# Antibody edits against an MmcQ-like protein

The target is an MmcQ-like protein from Bacteroidota: MDLCERLPYAEECFPFNEETLVYKIGGKMFALIPLEKNGIIILKHSSESIEELKESHHGISEPAYLSKNHWIQVNTKRHGLHRHIKDWVEMSYNLVVAGLPKKEQQKYLA

The starting antibody Fv, numbered sequentially along each chain: VH: QVQLVQSGAEVKKPGSSVKVSCKASGYDLADDVIHWVRQAPGQGLEWIGYIFQEEGITEYNQKFKDKATITADESTNTAYMELSSLRSEDTAVYYCARLDRHNDYWGQGTLVTVSS VL: DIQMTQSPSTLSASVGDRVTITCSASSSVGSVHWYQQKPGKAPKLLIYTTSKRQSGVPARFSGSGSGTEFTLTISSLQPDDFATYYCHQNRIFPHTFGQGTKVEVK

Co-folded model of the target and the binder:
Amino acid sequence: MDLCERLPYAEECFPFNEETLVYKIGGKMFALIPLEKNGIIILKHSSESIEELKESHHGISEPAYLSKNHWIQVNTKRHGLHRHIKDWVEMSYNLVVAGLPKKEQQKYLA
Amino acid sequence: QVQLVQSGAEVKKPGSSVKVSCKASGYDLADDVIHWVRQAPGQGLEWIGYIFQEEGITEYNQKFKDKATITADESTNTAYMELSSLRSEDTAVYYCARLDRHNDYWGQGTLVTVSS
Amino acid sequence: DIQMTQSPSTLSASVGDRVTITCSASSSVGSVHWYQQKPGKAPKLLIYTTSKRQSGVPARFSGSGSGTEFTLTISSLQPDDFATYYCHQNRIFPHTFGQGTKVEVK
């Protein structure tokens, strides 16, 4: 949660319900945190890298309700994953920003 | 600037179906969650379900699981709710809405009347 | 399903009165949202997350509570405040609303 709050212009919201905290940039979701599932965060990830990431880390899984081709579920309580979480949060944020219109991207990359 | 504009009132016979539309403007509908809520005449509000179109996710109140089908069309920025096997008890105003704390936006409502 | 029970169902009041509406949840929901609805109109959000006023909502509206018991208060009722009020919980699916409280002219 703290990592998402520190990213430039990140907005927290609750578009589904009060149980799932969502972070957005440019109106698009980049992180989902189920508040009742301790240590779980759902992040966007490159579709080209998702299978390699799942093979490399036991705490990475497919999210139940999001596209497995674009999202990973990270159990931050699992073996060694805490040292990667900052990077994966930032990668998710940057991936979403890169998908915005180029004019909008300047606002968030500067 | 965010607006949700719904289709007009419908009068339907029991056993038929109806599809209510909800056109979003001021944002890309696929990027956020659209909820559906109904209100029978003189009654309170009932939550039906939602759609998050970007990921193809729908969630339904169990009460409406076999009654309502929620879809969306990104190319027209429009959400839809289809009600099947209509009964007189389905007579209500149906709303689409964003329900996100202070980011709360409602369509104007669509009256669906089911009458012989 | 979480049952949201409002009290009273109907309230007769005069301009200037202090009005209190309560909302009781069948189990803990953490917070509620309060809506105002006038005939023929969509509900309008007044208070979100129990106590936070929506932009443009007059200061005479306030909310409080926690756990299972929540209150909407109108400190000095104005003519524009005659309407029906609903509490709403959205922490536990399905989302549920109270049955409504109609505030009408005495």

All structures and binding effects here are predictions from scoring modelled interfaces, not measurements.

## VL R91M

What happens when methionine replaces this CDR-L3 arginine? Predicted affinity holds steady, so the starting design remains the template for further edits. The arginine forms a salt bridge with target E36, whereas methionine lies against target E18 and E19, perhaps compensating for the lost charge pair.

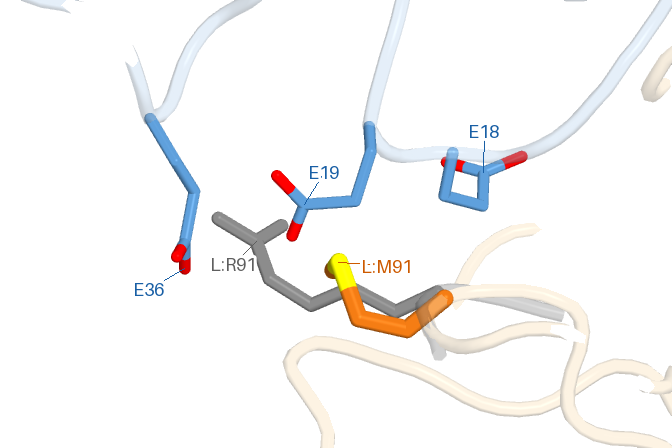
VL R91M beside target E18, E19 and E36, with the old side chain gray, the new one orange and the target blue. Each close-up shows one of several predicted models, with close polar atoms joined by dashes; the text follows the consensus of the predictions, so the two can differ.

## VH D32S + D100T

Can small hydroxyl side chains replace these aspartates? The mutant comes out far behind in the prediction. In the template, VH D32 pairs with target K24, while VH D100 rests on target C13, F14 and P15 and hydrogen-bonds to the F14 backbone. The mutant has no reliable modelled placement, and either edit could be responsible.

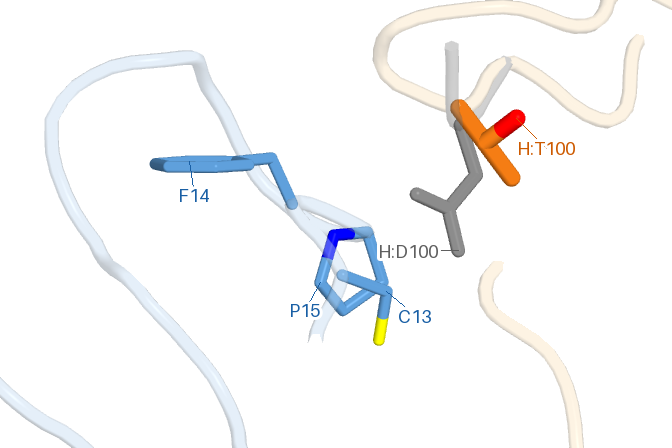
VH D100T with target C13, F14 and P15.

## VH D31W

How does tryptophan fare at this CDR-H1 position? Predicted affinity rises, and the mutant becomes the template. The aspartate's salt bridge to target K28 gives way to a broad ring covering target G27, K28 and L100, which probably buries more surface. VH E54 takes over the pairing with K28, although VH F52 loses touch with target L66.

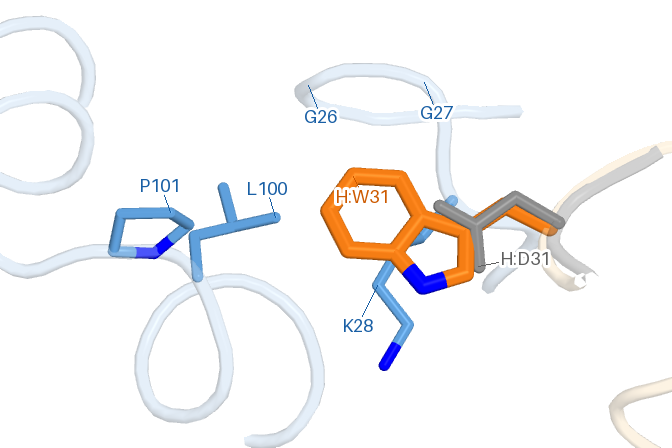
VH D31W with target G26, G27, K28, L100 and P101.

## VH Y50V

What does valine do in place of this CDR-H2 tyrosine? Predicted affinity falls sharply. Tyrosine leans on target F16, which valine seems too short to reach. VL F93 now meets F16, but VH W31 loses target G27 and L100 and VH E54 loses target K28, suggesting a wider shift.

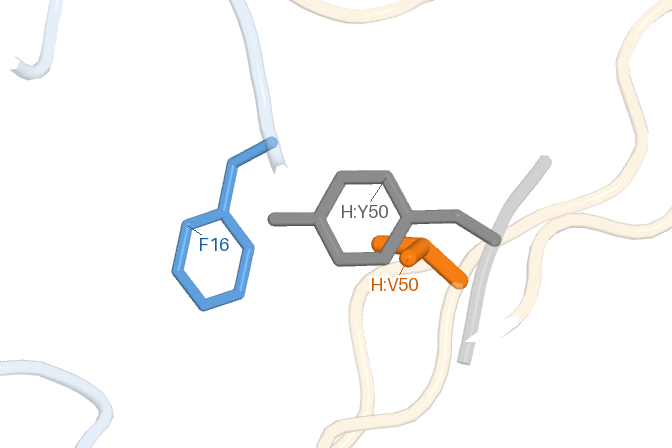
VH Y50V with target F16.

## VH D32R + D100Q

How do longer side chains fare at these aspartate positions? The mutant is far inferior by the score and cannot be placed with confidence. Arginine would bring positive charge to target K24, and glutamine may fit poorly along target C13 to P15, but neither explanation is tested separately.

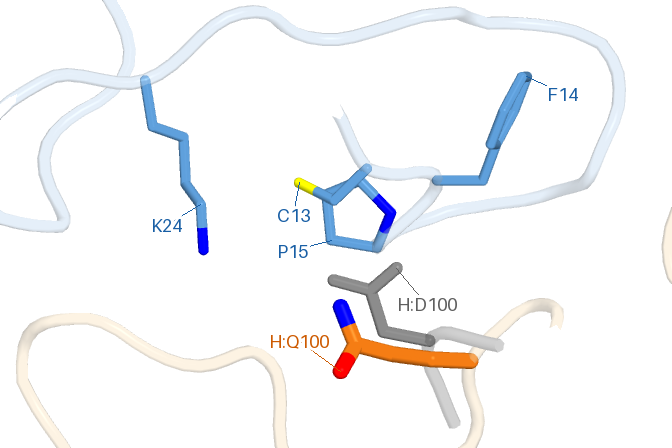
VH D100Q with target C13, F14, P15 and K24.

## VH Y50L + D100F

What follows from making both positions purely hydrophobic? Predicted affinity drops steeply, and no dependable binding arrangement emerges. Leucine removes the aromatic ring beside target F16, and phenylalanine cannot supply a side-chain hydrogen bond to the target F14 backbone. Either loss may contribute.

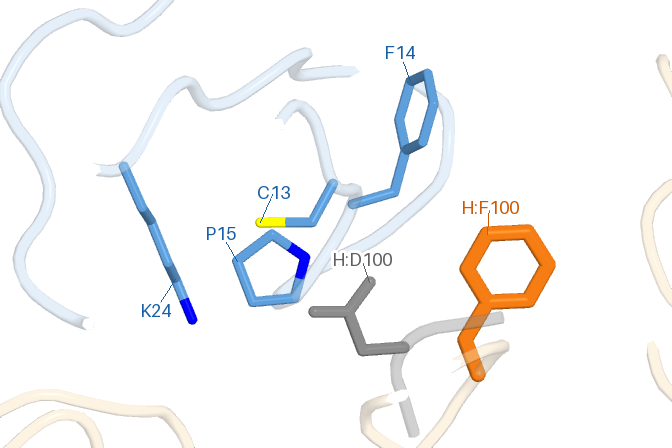
VH D100F with target C13, F14, P15 and K24.

## VH W31N

Can asparagine take over from the tryptophan? It comes out behind in the prediction. It still touches target G27 and K28 but misses L100. The original aspartate also lacks that contact, so tryptophan's reach is a likely source of its advantage.

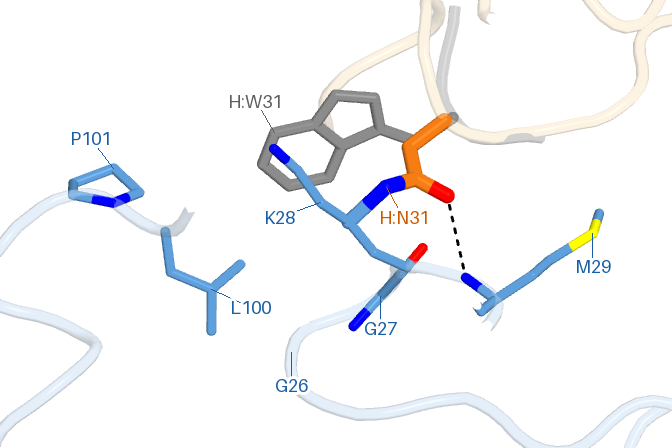
VH W31N with target G26 to M29, L100 and P101.

## VH L99F + VL S31D

How does a larger CDR-H3 residue combine with a new CDR-L1 charge? The mutant is much inferior by the score. VH F99, like leucine, only grazes target F14 and P15, while VL D31 puts negative charge near target E18. VH D100 also loses its hold on F14 and P15. Repulsion and a distorted loop are both plausible causes.

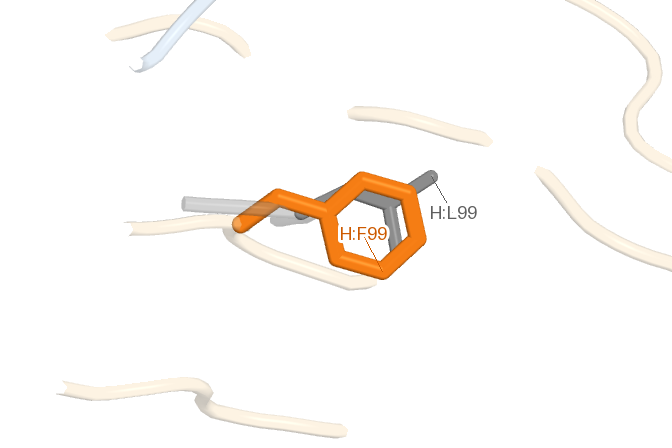
VH L99F, with no target residue near enough to be drawn.

## VH D100N

What happens when this aspartate becomes its neutral amide? Predicted affinity falls. Asparagine keeps contact with target P15 but loses C13 and F14, including the backbone hydrogen bond. Since the two side chains are similar in size, the carboxylate itself appears to matter.

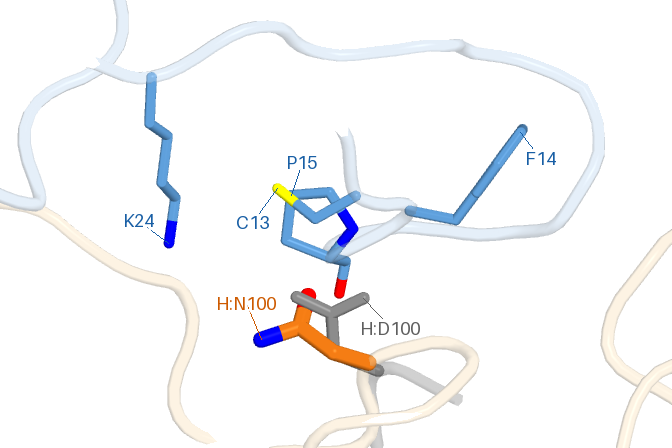
VH D100N with target C13, F14, P15 and K24.

## VH E54N

How does a shorter, uncharged residue do here in CDR-H2? The mutant is inferior by the score. Glutamate forms a salt bridge with target K28, whereas asparagine finds no lasting partner. VH W31 also slips off target G27 and L100, so the bridge may help seat the tryptophan.

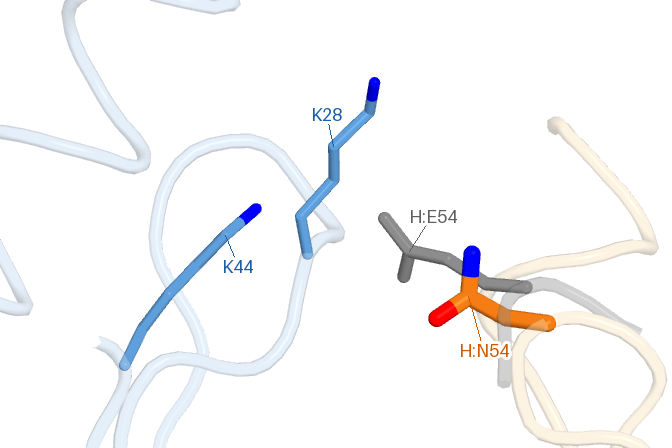
VH E54N with target K28 and K44.

## VH L99I

Does the branching of this side chain matter? Predicted affinity barely moves, and the template stays. Both isomers merely brush target F14 and P15, and an added contact between VL H33 and target E18 brings no evident benefit.

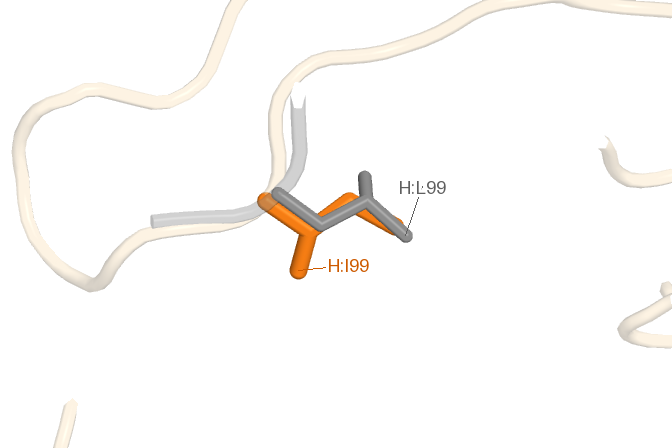
VH L99I, with no target residue close enough to show.

## VH I57M

What does flexible methionine offer at this CDR-H2 position? It comes out level in the prediction and is not kept. Isoleucine touches target Y65, while methionine also reaches F16 and L66, and VH H35 meets F16 too. The contacts do not explain the lack of gain.

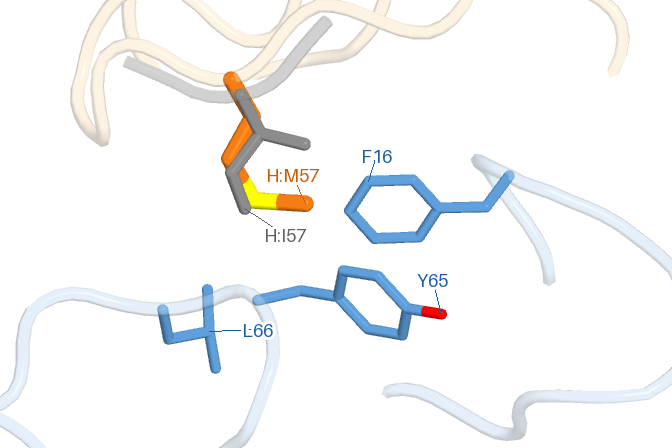
VH I57M with target F16, Y65 and L66.

## VL N90A

What comes of trimming this CDR-L3 asparagine to alanine? The mutant comes out ahead in the prediction and becomes the template. The hydrogen bond to target E18 survives because it joins backbone to backbone. VL R91 gains a backbone hydrogen bond to target N17, and VH H35 and VL F93 close against target F16. The smaller side chain may let the loops settle more snugly.

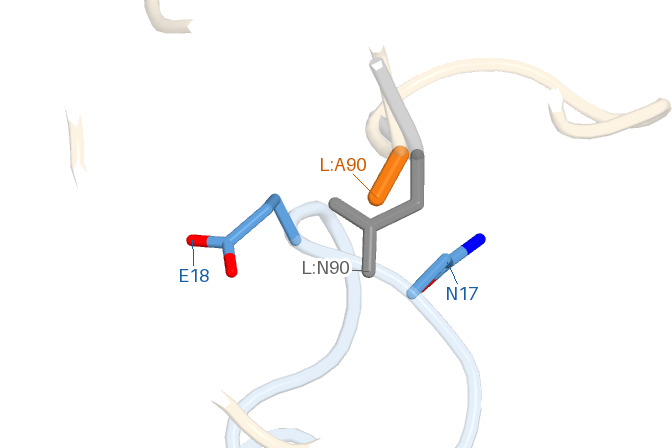
VL N90A with target N17 and E18.

## VH D28I + F52L

How do aliphatic side chains fare at these CDR-H1 and CDR-H2 positions? The mutant is superior by the score, and both edits enter the template. VH position 28 makes no persistent target contact either way, and VH L52 meets target F16 and M29 just as phenylalanine does. VH R98 no longer sits near the like-charged target K24, which may help, though VH E55 loses its hydrogen bond to the target S67 backbone. Neither edit can be credited alone.

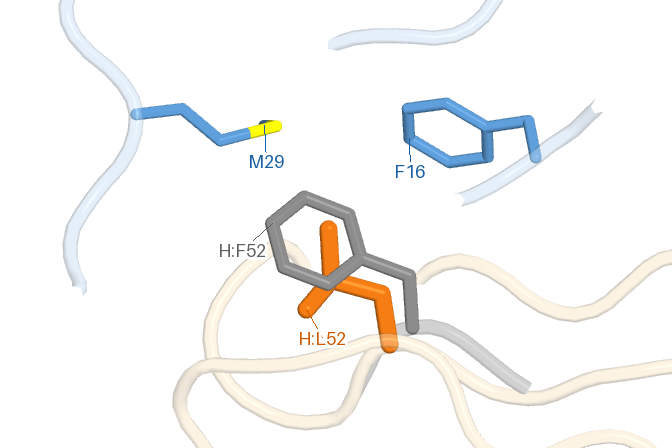
VH F52L with target F16 and M29.

## VL V29I + R91V

What do these branched side chains change? Predicted affinity stays about the same, as does the template. VL position 29 remains off the interface. VL V91 keeps the backbone hydrogen bond to target N17 and, like methionine, trades the salt bridge with target E36 for contact with E18 and E19.

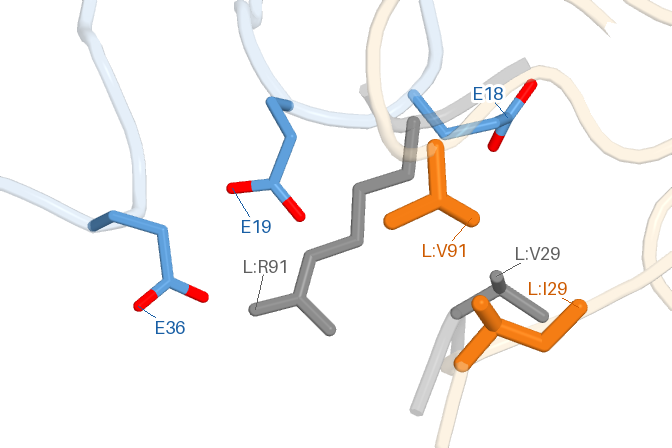
VL R91V + V29I with target E18, E19 and E36.

## VH N103H

What does histidine do at this CDR-H3 position? The mutant is comparable by the score and is not adopted. Asparagine has no steady partner, whereas histidine hydrogen-bonds to target E11. VL H95 gains contact with target N17, but VH R101 stops resting against target E18, so the changes may cancel.

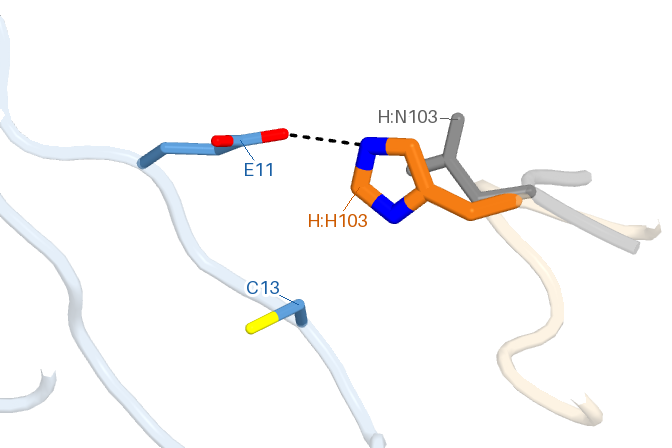
VH N103H with target E11 and C13.

## VH H102K + VL R91V

What if a CDR-H3 lysine accompanies the CDR-L3 valine? The prediction is essentially a tie, leaving the template in place. Neither histidine nor lysine at VH 102 engages the target consistently. VL V91 retains the backbone bond to target N17, and the salt bridge to E36 again seems dispensable.

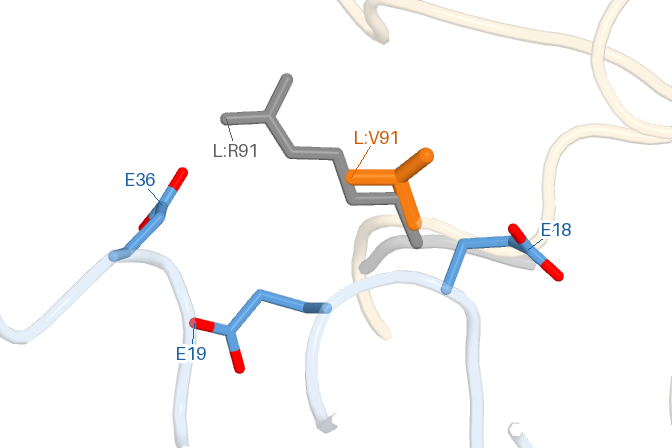
VL R91V with target E18, E19 and E36.

## VH H102K

How does the lysine fare alone? Predicted affinity is little changed, and the edit is not kept. As with histidine, no stable target contact forms, so the added charge apparently has nothing to pair with.

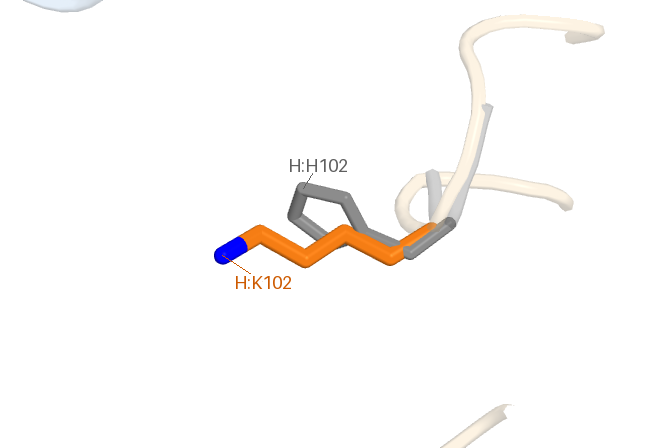
VH H102K, with no target residue within drawing range.

## The resulting design and what the target favors

The best design carries VH D28I + D31W + F52L and VL N90A. It comes out far ahead of the start in the prediction, with a confidently modelled interface.

Its sequence: VH: QVQLVQSGAEVKKPGSSVKVSCKASGYILAWDVIHWVRQAPGQGLEWIGYILQEEGITEYNQKFKDKATITADESTNTAYMELSSLRSEDTAVYYCARLDRHNDYWGQGTLVTVSS VL: DIQMTQSPSTLSASVGDRVTITCSASSSVGSVHWYQQKPGKAPKLLIYTTSKRQSGVPARFSGSGSGTEFTLTISSLQPDDFATYYCHQARIFPHTFGQGTKVEVK

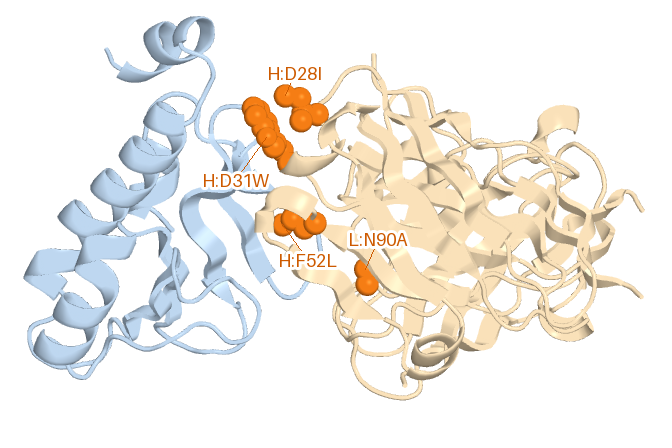
The final complex, with the target pale blue, the binder pale orange and the side chains that differ from the start as orange spheres.

The predictions favor a close fit around the target loop from F14 to E18. Target F16 is surrounded by VH V33, H35, Y50 and L52 and VL F93, with tyrosine much preferred to valine at VH 50. VH 100 favors aspartate for bonding to the target F14 backbone. Target E18 pairs with VH R101 and bonds to the backbone of VL 90, where small alanine is preferred to asparagine.

Beside that loop, the predictions favor a large aromatic at VH 31, spanning target G27, K28 and L100, and glutamate at VH 54 to pair with K28. VH D32 facing target K24 and VH E55 bonding to target W71 also persist, though neither is tested alone. VH 57, 102 and 103 and VL 91 tolerate the substitutions tried.

The predictions argue against shrinking VH W31 or Y50 and against neutralizing VH E54 or D100. On evidence from paired edits only, they also discourage replacing VH D32, enlarging VH L99 or placing an acid near target E18.